Designing a nanobody against a RelE/ParE family toxin

The target is a type II toxin-antitoxin system RelE/ParE family toxin from Sphingobacteriaceae.

Target sequence: MNHILRYSPDAETDLDEIDEYYTDISSSVVKNFFKEFFETIAFIEQDPKLFQVRYRGIRIAPMYRYPYGIHYIHNQNSITILRVLHTKRYFK

Starting nanobody, numbered sequentially along the chain: QVQLQESGGGLVQPGGSLRLSCAASGLIHDRYMMSWYRQAPGKERELVATTILAINWKQYADSVKGRFTISRDNAKNTVSLQMNSLKPEDTAVYYCNLQDLLDPDGTEYWGQGTQVTVSS

Co-folded model of the target and the binder:
Amino acid sequence: MNHILRYSPDAETDLDEIDEYYTDISSSVVKNFFKEFFETIAFIEQDPKLFQVRYRGIRIAPMYRYPYGIHYIHNQNSITILRVLHTKRYFK
Amino acid sequence: QVQLQESGGGLVQPGGSLRLSCAASGLIHDRYMMSWYRQAPGKERELVATTILAINWKQYADSVKGRFTISRDNAKNTVSLQMNSLKPEDTAVYYCNLQDLLDPDGTEYWGQGTQVTVSS
């Protein structure tokens, strides 16, 4: 709740690519993606250690309705969103 | 209660520029999608540009890419639309829209609109 939340440039680029992909399908899909994205961010903010460390100190919070995971690190009072990647691309 | 106030509309010659502003009050977080829409006479309202207050993310309609720039001033809860290289086709009432991304009902808020006229 009191964490400083930051988004890396790579995460911003990932979101742009996701937006471009879903805009070809429907603008309402893009809106619903961002609603769930921020719901998932809220889970991270409430308990940054809720999702286990997966690699190099990085944790992955999976989205429910979309096949994406939010890759982040937690250091004391900060949370940095590093990537937003499709589930098939987490480690590849 | 969320309220939106637009400003910056006016009359401009083709090739000219205008800057619209939308000030939001009553916000309780920063997870809002803020957008500019426009409606020309006899046409449906169309999305022009959108951003999210919480994150540096922006999207534009194809018809305005490269000419319009949306920007945020989160200290003032204000979103601006810089409109360059204006064409007569850009003549419309421009509306600010705000959507609470955390609201399960998907509540939207609209400003009153500001007229932009590009003289022929």

All structures and binding effects here are computed predictions that only experiments could confirm.

The first variant changes the starting nanobody, our initial reference, by P104→Q in CDR3, where the proline makes no steady contact with the target. Computed binding is essentially unchanged, and the mutation is set aside. Glutamine finds no lasting partner either, which suggests this side chain matters little. Elsewhere, binder W57 gains a hydrogen bond to target D19, without evident benefit.

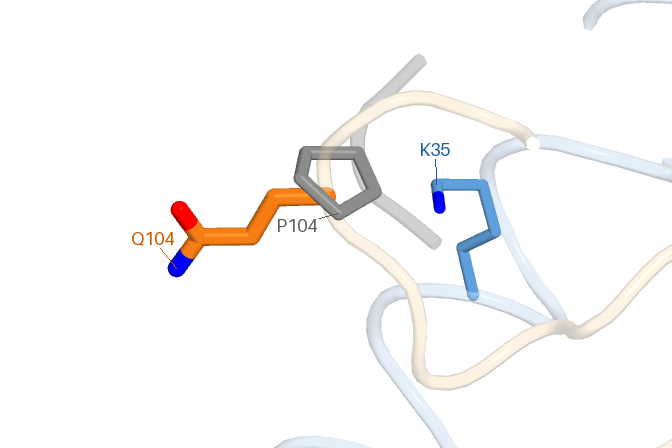
P104→Q is shown near target K35, with the old side chain in gray, the new one in orange and target residues in blue. Here and below, any dashes link polar atoms that lie close in one sampled model; the discussion ignores those that don't recur across predictions.

In CDR1, binder R31 lies against target F38 and forms a salt bridge with target E45. The mutation R31→K is predicted to impair binding, so arginine stays. The complex can no longer be modelled reliably. Since lysine keeps the positive charge, the site probably also depends on arginine's longer reach and flat guanidinium group.

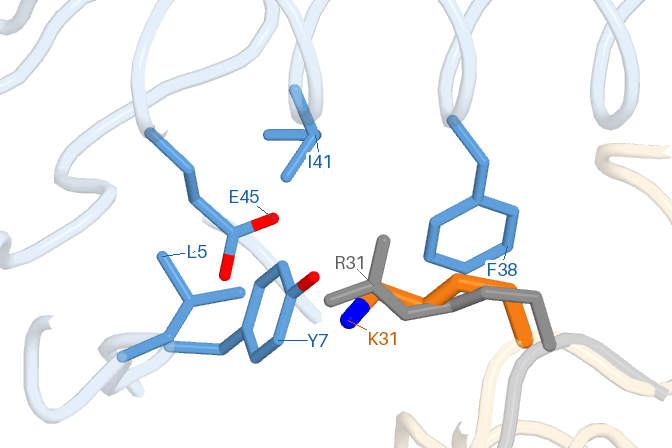
R31→K is shown with target L5, Y7, F38, I41 and E45.

The next variant combines R31→Y, N56→R in CDR2 and Q99→D in CDR3. In the reference, R31 touches target F38 and E45, N56 rests on target E12, and Q99 meets target K31. The combination ranks far lower and is dropped, with no dependable binding geometry. Losing the salt bridge to E45 is a plausible cause, but the effects of the mutations cannot be separated.

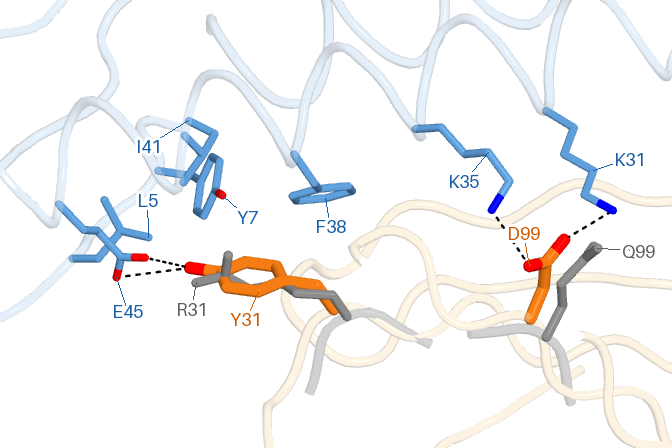
R31→Y and Q99→D appear with target residues including K31, F38 and E45.

Now consider R31→N together with L101→G and P104→I in CDR3. Besides the arginine's contacts with target F38 and E45, this alters a leucine that packs against target K35 and F38, and a proline with no stable partner. Computed binding goes down sharply, and the reference stands. The nanobody's placement becomes uncertain. Removing both a charge and a hydrophobic side chain could be costly, although no single mutation can be blamed.

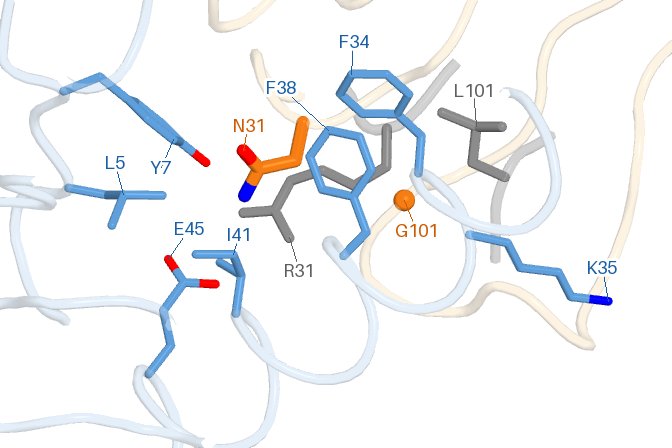
R31→N and L101→G appear with target residues including F34, K35, F38 and E45.

L101→Y, taken alone, puts an aromatic ring in place of the leucine lying against target K35 and F38. This is predicted to impair binding severely and is not kept. No trustworthy arrangement of the complex emerges, so we can only infer that the larger, rigid side chain suits this space poorly.

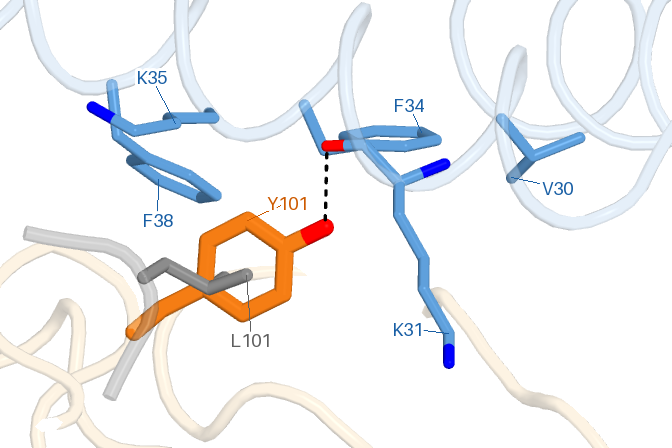
L101→Y is shown with target V30, K31, F34, K35 and F38.

In CDR2, binder Q59 touches target D19 and hydrogen bonds to it. With Q59→K, the variant ranks higher and becomes the reference. The lysine still lies against D19, now forming a salt bridge with it, and also hydrogen bonds to target T23. The likely advantage is a well-placed donor that complements the aspartate's negative charge.

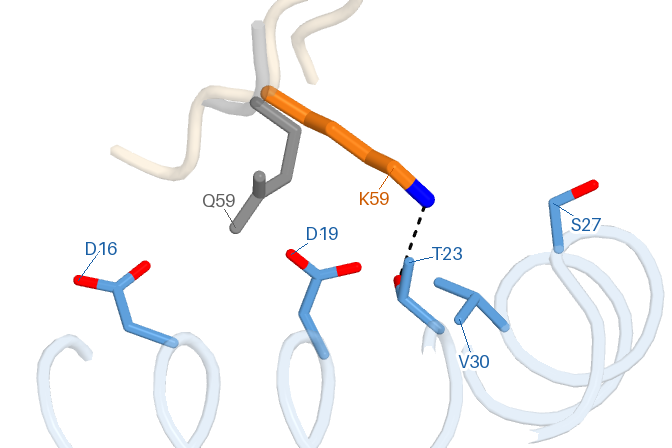
Q59→K is shown with target D16, D19, T23, S27 and V30.

On this background, K59→H is combined with L101→Q and L102→F. The lysine engages target D19 and T23, L101 contacts target K35 and F38, and its CDR3 neighbor L102 also touches F38. Computed binding falls steeply, so none of these is carried forward. The model offers no credible docking. Disturbing the leucines around F38 may be responsible, but this variant cannot assign the loss to one position.

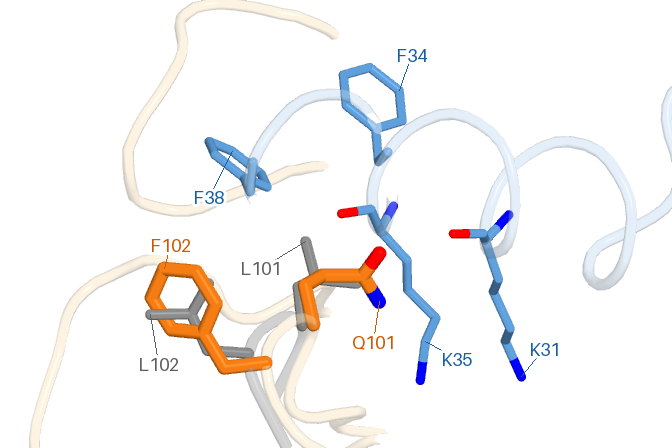
L101→Q and L102→F are shown with target K31, F34, K35 and F38.

Binder I55 in CDR2 sits in a hydrophobic patch, touching Y7 on a target strand and L15, F37 and F38 on target helices. The variant I55→F ranks much lower and is discarded. Phenylalanine keeps Y7, L15 and F38 but exchanges F37 for F34, while binder N56 gains a backbone hydrogen bond to target E12. These contacts do not explain so large a drop; perhaps the ring fits less comfortably than branched isoleucine.

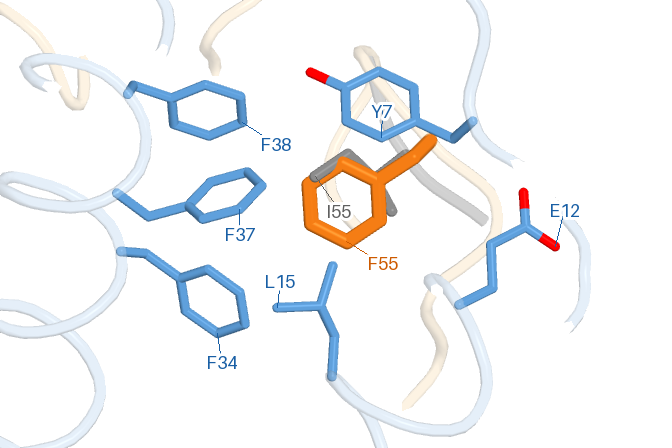
I55→F is shown with target Y7, E12, L15, F34, F37 and F38.

Next door, A54→K replaces a small methyl group that rests on target F38. Computed binding goes down by a wide margin, and alanine is retained. The bound position is no longer well defined. A long, charged side chain probably has too little room beside the aromatic ring.

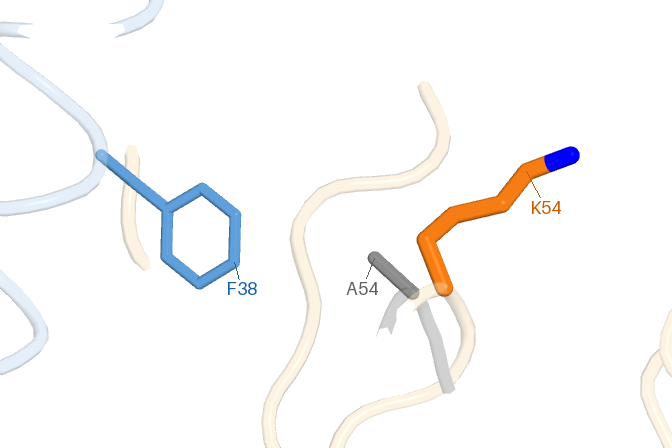
A54→K is shown beside target F38.

D103→G removes the side chain from a CDR3 residue whose backbone hydrogen bonds to target K35. The variant ranks level with the reference and is not adopted. Glycine preserves that bond, and binder L101 gains a backbone hydrogen bond to K35 as well. A main-chain interaction can survive side-chain removal, which likely explains the tolerance.

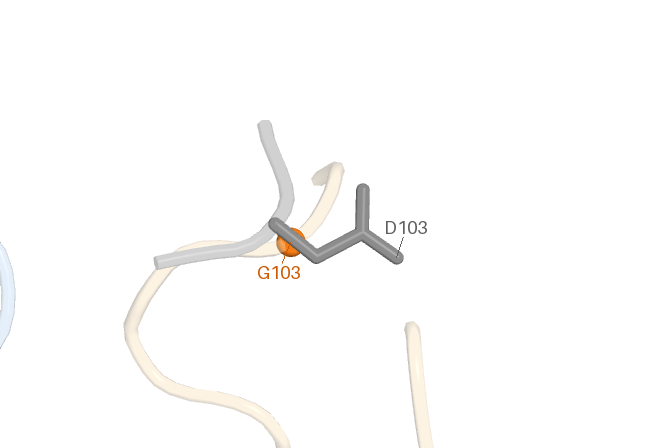
D103→G is shown, with no target residue close enough to be drawn.

N56→K introduces a positive charge where the binder's asparagine touches target E12. Predicted binding holds steady, and the reference remains. Lysine contacts E12 without forming a salt bridge, a reminder that neighboring opposite charges need not pair. Binder I55 adds contact with target F34, and binder Q99 a hydrogen bond to target K31, with no apparent net gain.

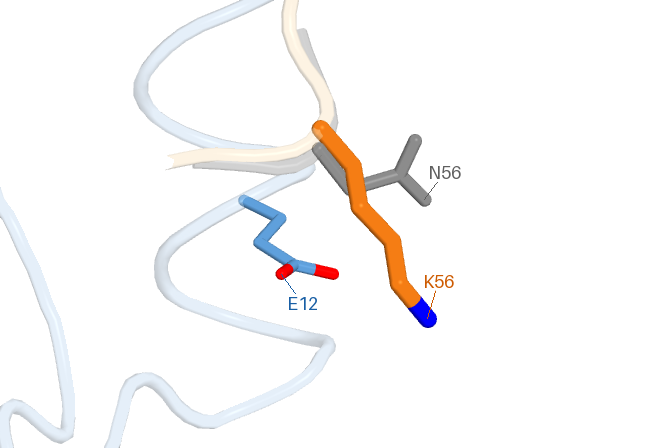
N56→K is shown beside target E12.

The mutations R31→I, A54→M and L101→V all replace binder residues that touch target F38, with the arginine also reaching E45 and the leucine K35. Together they are predicted to impair binding heavily, and they are left behind. The complex has no reliable model. All the replacements are hydrophobic, so that property alone seems insufficient around F38, though we cannot tell which change matters most.

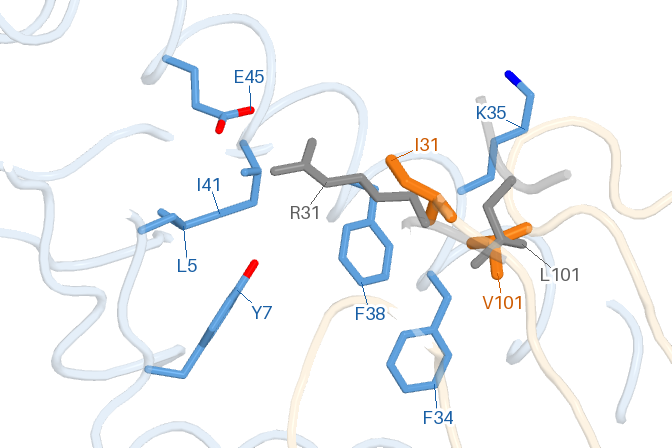
L101→V and R31→I appear with target residues including F34, K35, F38 and E45.

R31→T places a short polar residue where the binder's arginine spans target F38 and E45. The variant ranks far below the reference, which is kept. Its binding geometry is unresolved, but threonine presumably cannot reach the glutamate and has no charge to offer it.

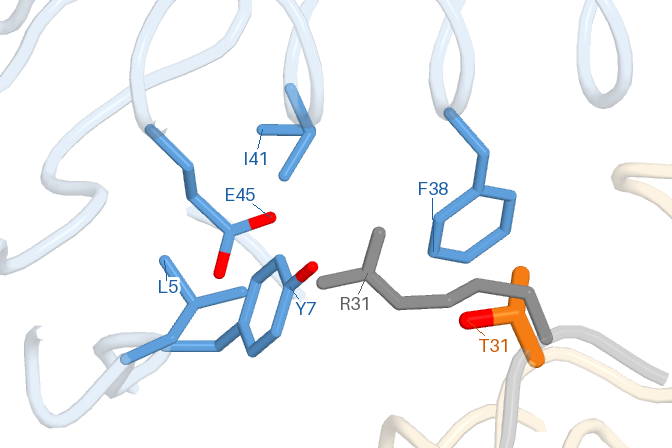
R31→T is shown with target L5, Y7, F38, I41 and E45.

R31→L offers a hydrophobic side chain in place of the same contacts with target F38 and E45. Computed binding drops greatly, and arginine again stays. The model cannot place the nanobody with assurance. Leucine could in principle pack against F38, but it cannot pair with E45. Lysine's smaller predicted loss fits the idea that charge supplies part of what this position needs.

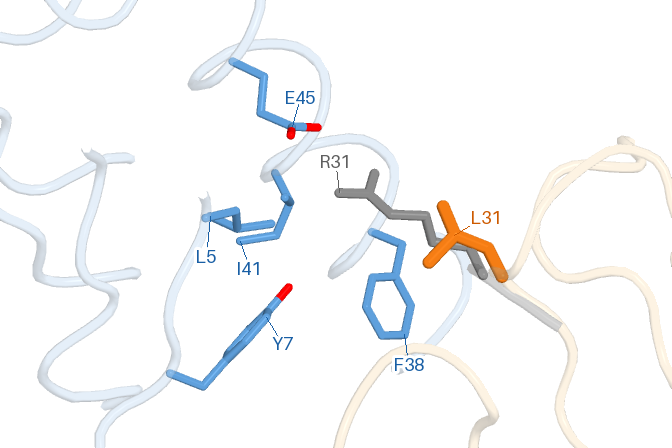
R31→L is shown with target L5, Y7, F38, I41 and E45.

Back in CDR3, Q99→Y replaces a glutamine that only grazes target K31 in the current reference. The mutation is predicted to improve binding and joins K59 in the new reference. Tyrosine packs against target K31 and K35, probably because its broad ring suits the hydrocarbon stems of these lysines. Binder P104 also gains a backbone hydrogen bond to K35, and binder E108 a salt bridge with K31, so the benefit may extend across the loop.

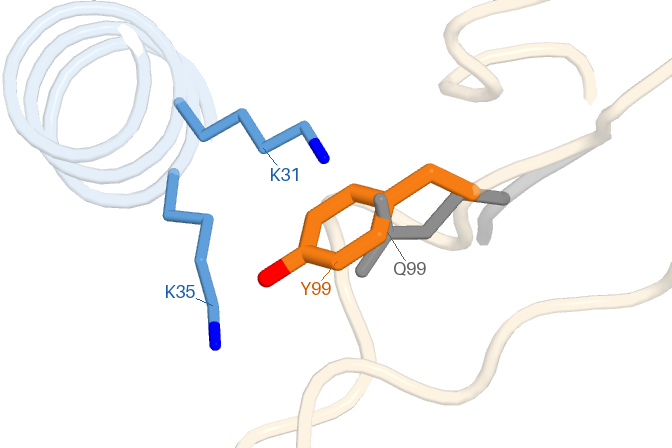
Q99→Y is shown with target K31 and K35.

Binder L101 now lies against target F34, K35 and F38. With L101→E, computed binding goes down drastically, and the mutation is rejected. No convincing bound structure results. Although glutamate might seem a partner for K35, burying a carboxylate beside the phenylalanines probably costs more than that attraction could repay.

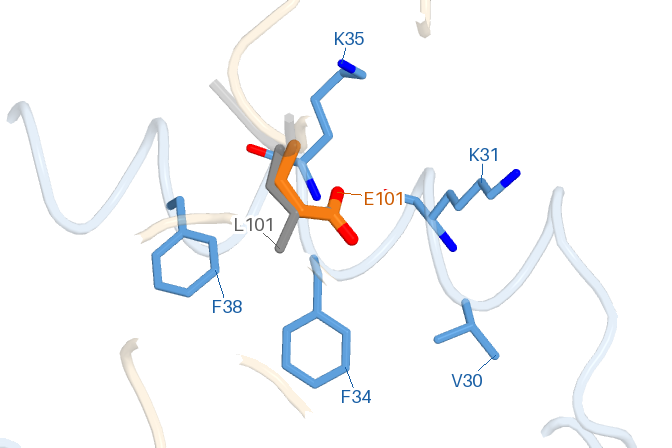
L101→E is shown with target V30, K31, F34, K35 and F38.

D105→N removes a negative charge from a CDR3 position with no persistent target contact. The ranking is about the same, and the reference keeps aspartate. Asparagine does not engage the target either, so the charge here appears unimportant.

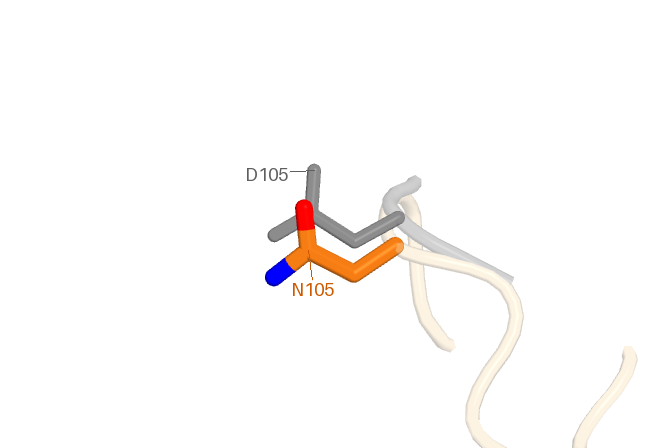
D105→N is shown, with no target residue near enough to be drawn.

L101→Y returns, this time in the presence of binder K59 and Y99, replacing the leucine against target F34, K35 and F38. It ranks far lower, and leucine is retained. Tyrosine touches the same target residues, but the backbone hydrogen bond from binder P104 to K35 disappears. The bulkier ring may displace the loop, although that lost bond alone hardly accounts for the size of the drop.

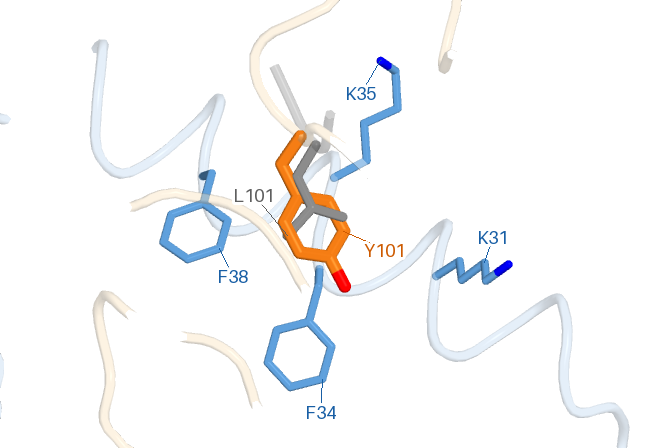
L101→Y is shown with target K31, F34, K35 and F38.

Another variant combines K59→H with L102→M and E108→D in CDR3. In the reference, K59 forms a salt bridge with target D19, L102 only brushes target F38, and E108 forms a salt bridge with target K31. Computed binding goes up, and all these mutations are kept. Histidine touches and hydrogen bonds to D19, methionine packs against F38, and aspartate has no steady contact. Better packing may outweigh the lost salt bridges, but no mutation can be credited individually. Histidine's presence here suggests that the earlier loss with K59→H owed more to its accompanying mutations.

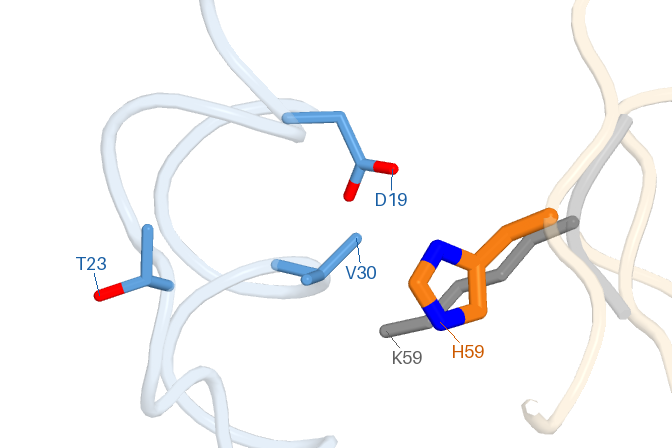
K59→H is shown with target D19, T23 and V30.

This variant is the best design overall and ranks far higher than the start, with a predicted interface of moderate confidence. Relative to the starting nanobody, it carries Q59→H, Q99→Y, L102→M and E108→D.

Final sequence: QVQLQESGGGLVQPGGSLRLSCAASGLIHDRYMMSWYRQAPGKERELVATTILAINWKHYADSVKGRFTISRDNAKNTVSLQMNSLKPEDTAVYYCNLYDLMDPDGTDYWGQGTQVTVSS

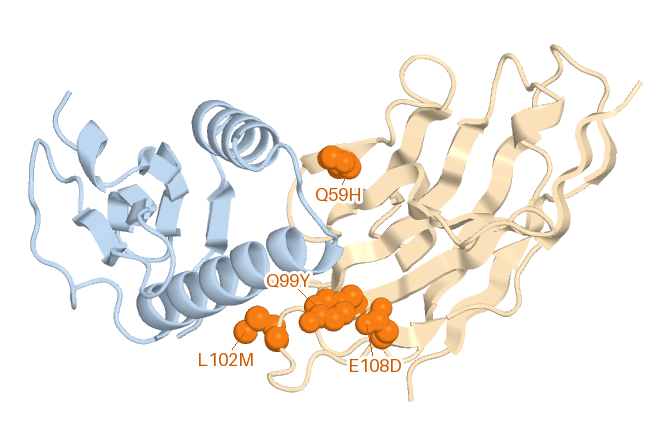
The whole final complex is shown with the target in pale blue, the binder in pale orange and side chains that differ from the start as orange spheres.

The predictions favor a binder that fits closely around target F34 and F38. Binder I52, A54, I55, L101 and M102 cover this hydrophobic surface, with M33 and W57 also touching F34. The preferred side chains are small at binder position 54, branched and aliphatic at 55, and leucine at 101. At binder position 31, arginine is favored over every alternative tried, apparently because it both touches F38 and pairs with target E45.

Around this core, the predictions favor a hydrogen bond donor at binder position 59 facing target D19, either lysine or, in the final combination, histidine. They also favor tyrosine at 99 against target K31 and K35, with the backbone of binder residues 103 and 104 hydrogen bonding to K35. The single mutations tried at binder positions 56, 103, 104 and 105 make little computed difference. The changes to avoid are replacing binder R31, putting larger aromatic rings at 55 or 101, and introducing charged side chains at 54 or 101.